The target is an outer membrane protein from the Rhizobium/Agrobacterium group, and the sequence used here may be just one domain of it. The site lies mainly across a set of β-strands, with a helical segment near the start of the chain and a loop at its edges. All structures and binding outcomes described here come from computational prediction, not from experiment.

Target sequence: MKKLLLASVFAVVGAMNVHAADFGGAYVGGDIGYSTADDVKGFDGGITAGYGVEMGKWYIGGELGGGLSKADGNDIEKKYYYTGAARLGYKATDKVLAYGVLGLEGAKFDNGPSSANDWGYRYGVGVETFVKDNVTVRGQIDYVDWQGEKGLPGEGEWRTSLGVAYHF

Starting design, a 63-residue minibinder: DELEEAAEEALEDFVDAVENSDDPIERLLAFMDFMFAFFLYLMADDDDEPEYLELYREYRRAR

Each round mutates the parent, meaning the best design so far, and is judged against it. Mutations always refer to the binder. The starting design has no reliably modelled position on the target, so its residues have no contacts to report.

Round 1 tests F38L, replacing an aromatic ring in the binder's second helix with a smaller, branched side chain. Predicted binding is essentially unchanged, and the placement stays uncertain. The parent is kept.

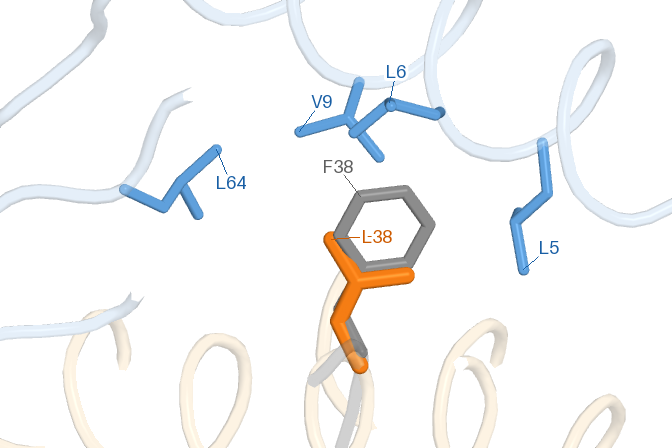
F38L, with the old side chain in gray, the new one in orange, and target residues Leu5, Leu6, Val9 and Leu64 in blue. The close-ups each come from a single predicted structure, whose polar contacts are dashed; some don't hold up in repeat predictions, and the text doesn't count them.

Round 2 removes a negative charge from the first helix with E4A. This makes no real difference to predicted binding, and the binder still finds no settled position.

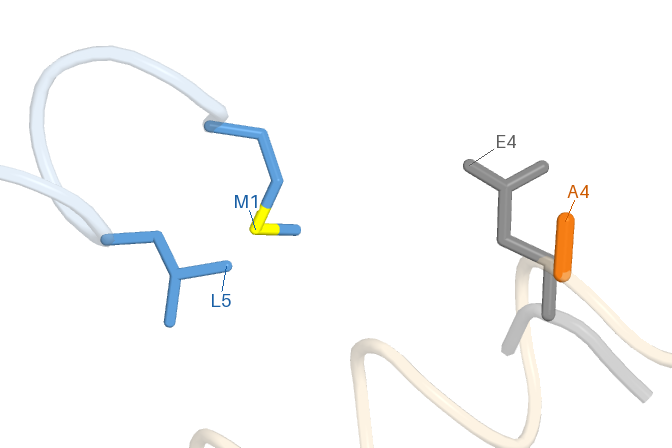
E4A, shown with target Met1 and Leu5.

In round 3, A7R puts a long, positive side chain on the same helix. The variant is a poorer predicted binder. With neither design reliably placed, no contact explains why.

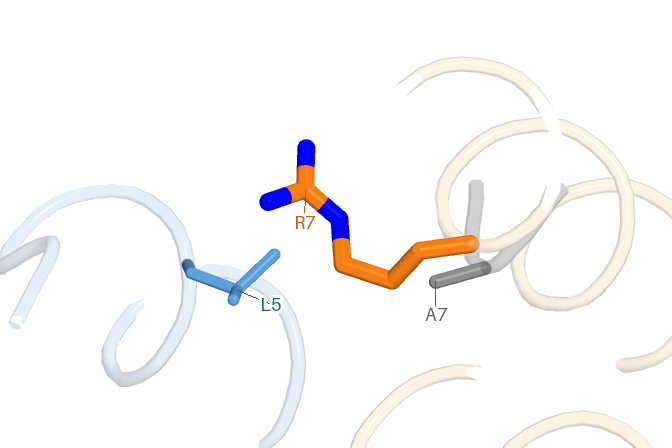
A7R, shown with target Leu5.

Round 4 combines F31N/M35Y, making two hydrophobic positions in the second helix more polar. The pair is predicted to weaken binding. The placement remains uncertain, and the effects of the two mutations cannot be separated.

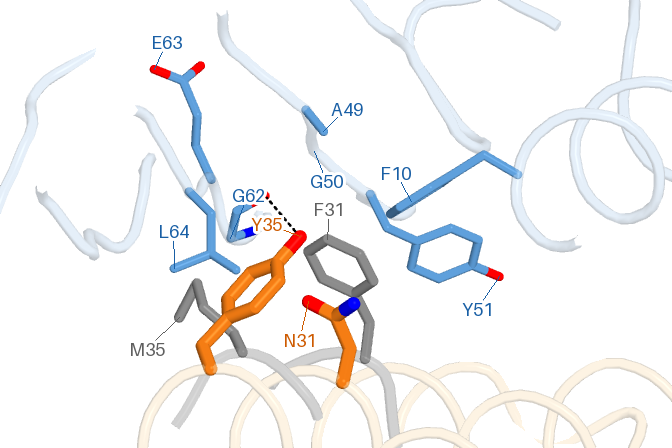
F31N/M35Y, shown with target Tyr51, Gly62, Glu63 and Leu64.

Round 5 lengthens a hydrophobic side chain in the first helix with V18L. The result is a predicted gain, and the binder now takes up a defined position, with Leu18 against target Met16. Leucine's extra reach may help it settle there. V18L is carried forward.

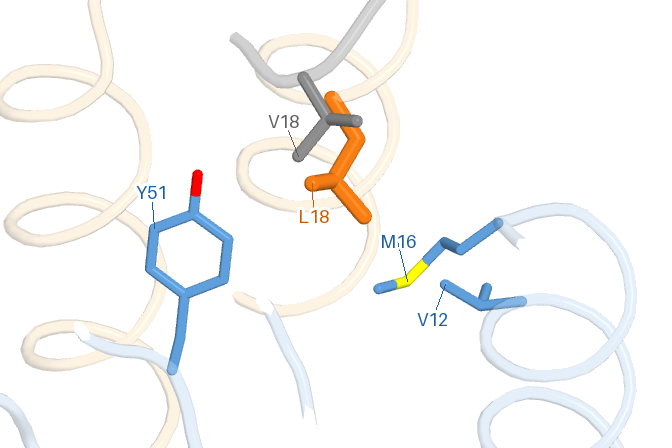
V18L, shown with target Val12, Met16 and Tyr51.

Round 6 tries F38L on this new parent, where Phe38 touches target Leu5 and Leu64. Predicted binding stays level. Leu38 keeps only Leu64, while binder Phe31 picks up Leu64 and binder Phe39 loses target Thr83. These shifts may cancel out, and the parent stands.

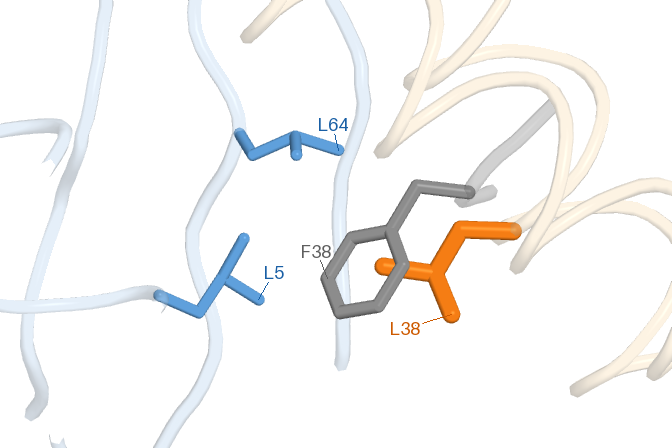
F38L, shown with target Leu5 and Leu64.

Round 7 introduces L28N. Binder Leu28 lies in the second helix, nestled against target Tyr51, Val53, Ile60 and Gly61. The predicted loss is large, and the binder no longer has a dependable placement. A small polar amide is probably a poor match for this hydrophobic patch.

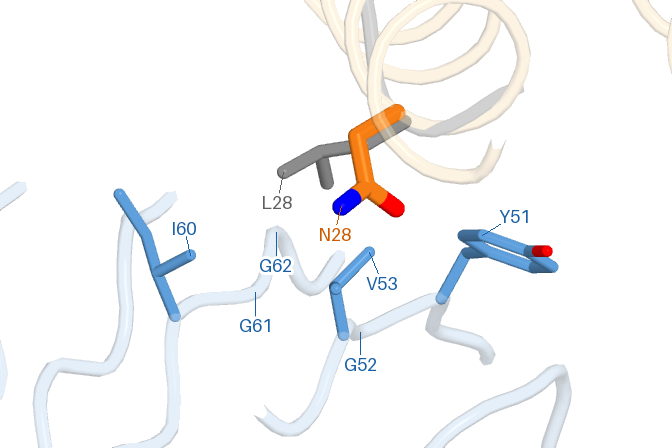
L28N, overlaid on the parent's pose, with target Tyr51, Val53, Ile60 and Gly61.

Round 8 replaces the same leucine with a longer, charged residue, L28K. This too is predicted to bind far more weakly, again with no clear placement. Lysine offers a hydrocarbon stem, but its charge would be costly to bury. Together, the two variants suggest that the patch needs a nonpolar partner.

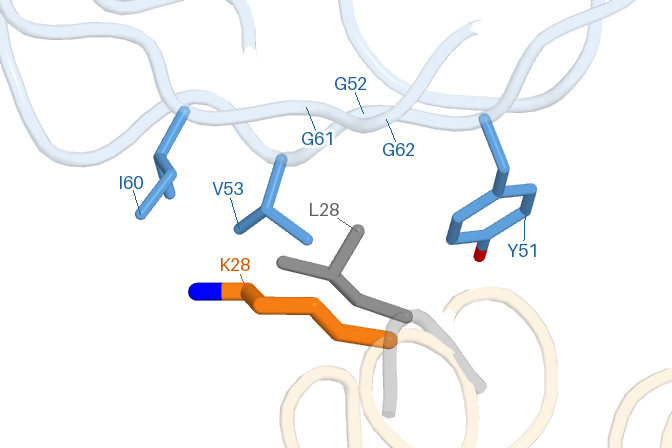
L28K, overlaid on the parent's pose, with target Tyr51, Val53, Ile60 and Gly61.

In round 9, L18E puts an acid in place of the leucine that touches target Met16. It is predicted to weaken binding, and the defined placement is lost. Of valine, leucine and glutamate, leucine fares best, which suggests that both reach and hydrophobicity count here.

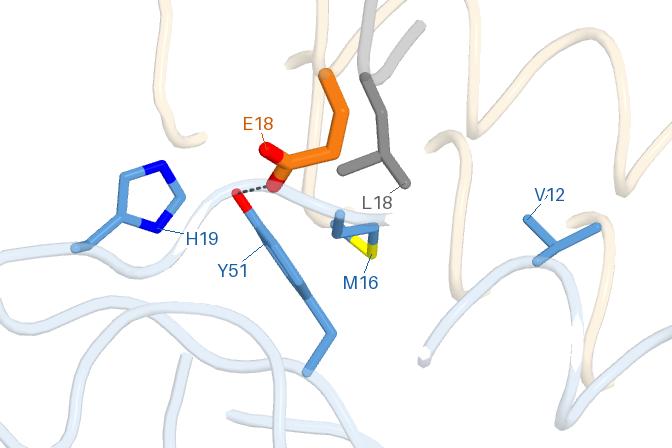
L18E, shown with target Val12, Met16, His19 and Tyr51.

Round 10 tests M43Q at the end of the second helix, where Met43 rests on target Tyr82 and Trp119. The variant is a much better predicted binder. Gln43 keeps the contact with Trp119 and forms a hydrogen bond to Tyr82. Glutamine is about as long as methionine, so it can plausibly fill the same space while giving the tyrosine a polar partner. M43Q joins the parent.

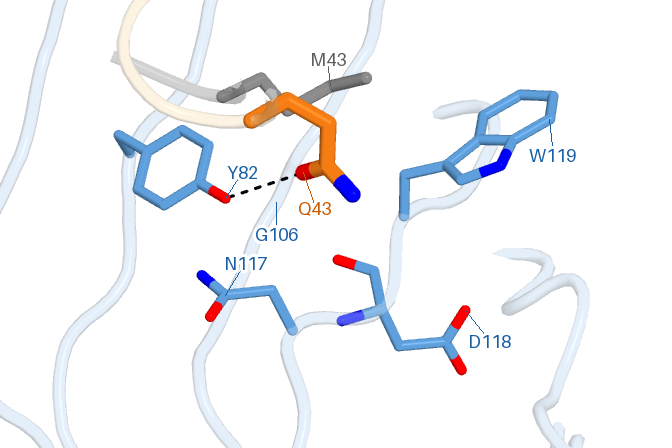
M43Q, shown with target Tyr82, Asn117 and Trp119.

Round 11 makes the same exchange mid-helix, M35Q. Met35 lies across target Gly62, Glu63, Leu64, Gly84 and Ala85. The mutation is predicted to strengthen binding. Gln35 still touches Gly62 and Leu64, and it hydrogen bonds to the backbone of Glu63 and Ala85, although binder Phe38 loses Leu64. Glycines leave a strand's backbone accessible, which probably lets an amide bond where methionine could only pack. M35Q is retained.

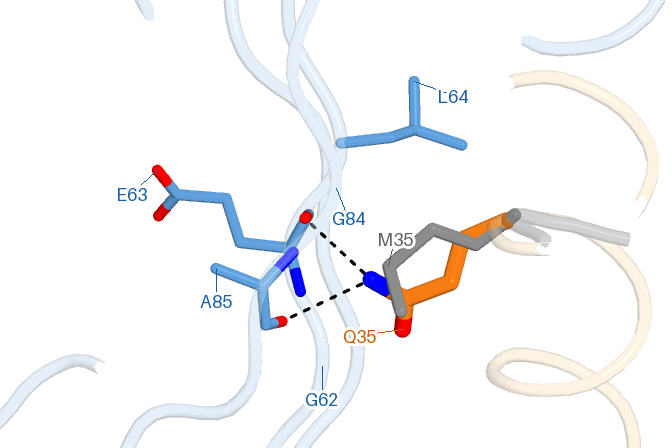
M35Q, shown with target Gly62, Glu63, Leu64, Gly84 and Ala85.

Round 12 brings F39I. The ring of binder Phe39 spreads over target Tyr82, Thr83, Leu104, Glu105 and Gly106. A large predicted loss follows. Ile39 touches Leu64, Thr83 and Gly84 instead, while binder Phe38 regains Leu64 and binder Phe31 loses Glu63. Hydrophobicity alone seems insufficient, as the shorter, branched side chain no longer reaches the strand bearing Leu104.

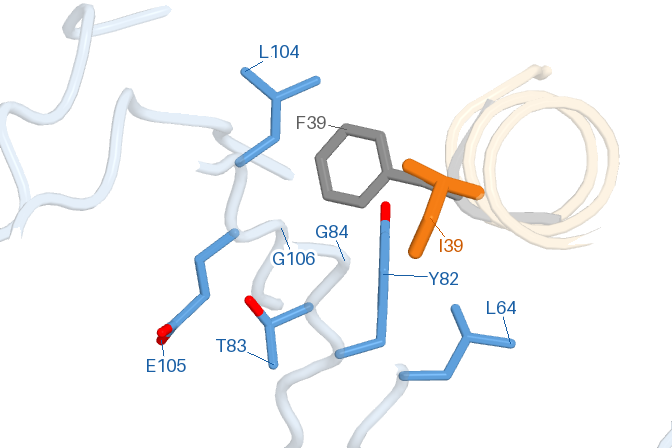
F39I, shown with target Tyr82, Thr83, Leu104, Glu105 and Gly106.

Round 13 tests F31S, where binder Phe31 covers target Gly50, Tyr51, Gly62, Glu63 and Leu64. The variant is predicted to bind much more weakly and cannot be placed with confidence. The glycines probably form a shallow hollow that a flat ring fills and serine leaves empty. The predicted loss in round 4, which included asparagine here, fits this reading without proving it.

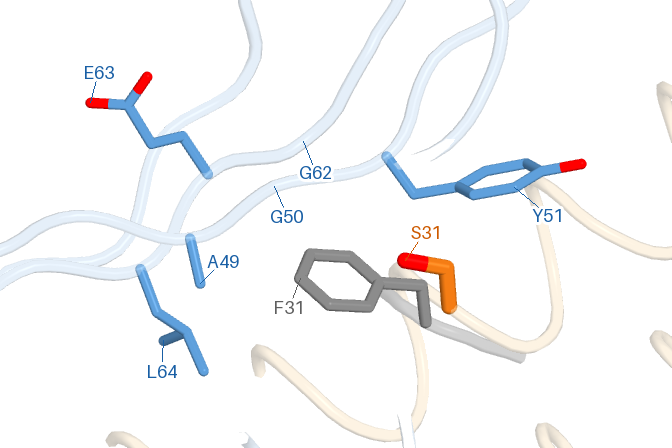
F31S, shown with target Gly50, Tyr51, Gly62, Glu63 and Leu64.

In round 14, P24M changes the start of the second helix, where Pro24 touches target Val53. The variant and parent are about equal as predicted binders. Met24 reaches Tyr51 as well as Val53, but binder Leu11 loses target Val9. Extra contact at this edge seems to add little overall, and proline stays.

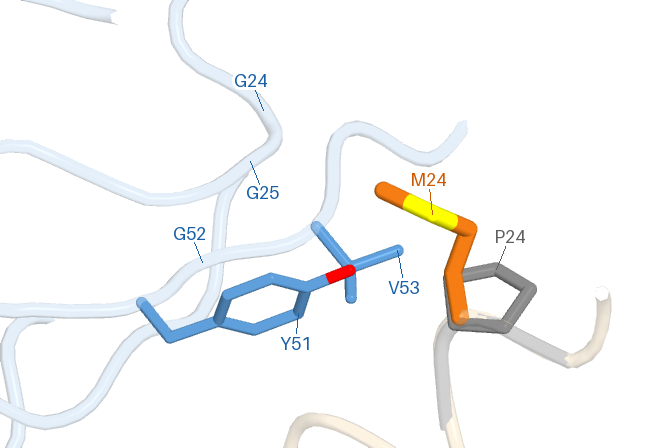
P24M, shown with target Tyr51 and Val53.

Round 15 restores the original methionine with Q43M. In the parent, Gln43 hydrogen bonds to target Tyr82 and leans on both Tyr82 and Trp119. The reversal is predicted to weaken binding sharply. Met43 touches both rings but lacks the hydrogen bond. Elsewhere, binder Leu18 loses Tyr51, Phe31 loses Glu63 and Leu64, and Phe38 gains Leu64. Together with round 10, this suggests that the bond helps hold the whole binder in position.

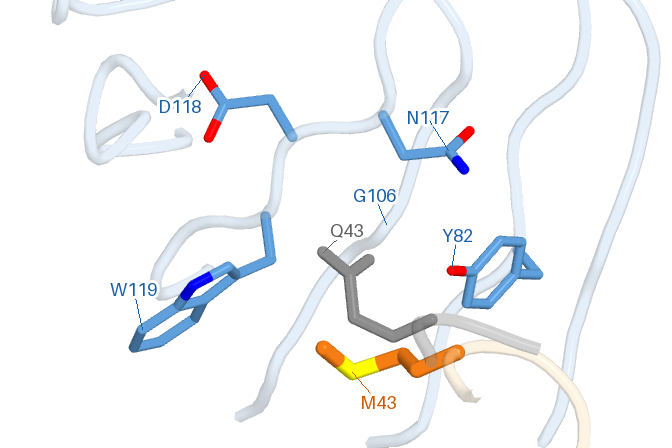
Q43M, shown with target Tyr82, Asn117 and Trp119.

Round 16 pairs F38L/L42A in the second helix. Phe38 touches target Leu5 and Leu6, while Leu42 touches Lys2 and Tyr82 and makes a backbone hydrogen bond to Tyr82. The double mutant is predicted to bind more tightly. Leu38 now meets Leu64, Ala42 keeps only its packing against Tyr82, and binder Leu11 and Phe34 both lose target Val9. Smaller side chains may let the helix sit better on the strands, but the contacts do not clearly explain the gain. F38L alone was neutral in earlier parents and L42A is never tested alone, so neither can take the credit. Both are kept.

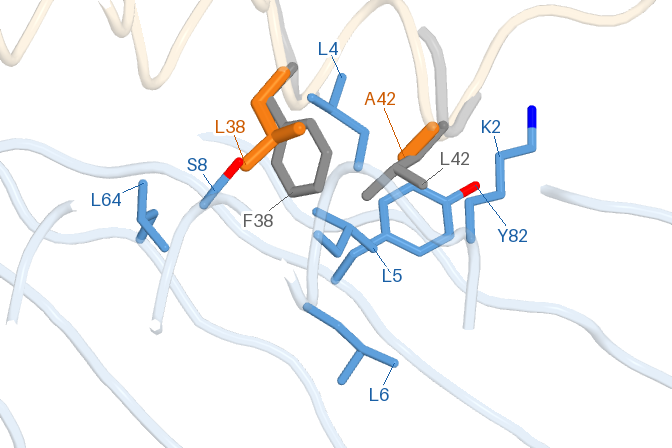
F38L/L42A, shown with target Lys2, Leu5, Leu6, Leu64 and Tyr82.

The best design overall is V18L/M35Q/F38L/L42A/M43Q, a far better predicted binder than the start, with a confidently modelled interface.

Final sequence: DELEEAAEEALEDFVDALENSDDPIERLLAFMDFQFALFLYAQADDDDEPEYLELYREYRRAR

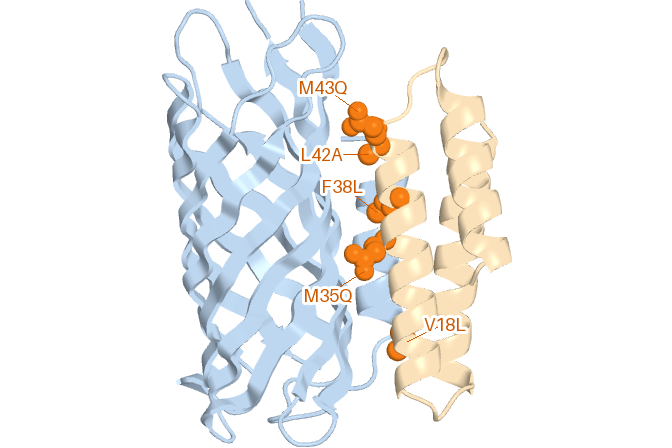
The final complex, with the target in pale blue, the binder in pale orange and the side chains that differ from the start as orange spheres.

For this target, the predictions favor a helix laid across the strands and anchored by three hydrophobic side chains: leucine at binder position 28 on the patch of Tyr51, Val53 and Ile60, an aromatic ring at 31 over Gly50 and Gly62, and another at 39 reaching from Tyr82 to Gly106. They also favor glutamines that can make specific hydrogen bonds, at 35 to the backbone of target Glu63 and Ala85, and at 43 to target Tyr82.

Leucine at binder position 18, which ends up against target Tyr51, supports this core, and the smaller side chains at 38 and 42 are favored as a pair. Binder Asp45 forms a modelled salt bridge with target Lys150, though its value is untested. The changes to avoid, according to the predictions, are polar or charged residues at 28, an acid at 18, loss of the ring at 31 or 39, and a return to methionine at 35 or especially 43.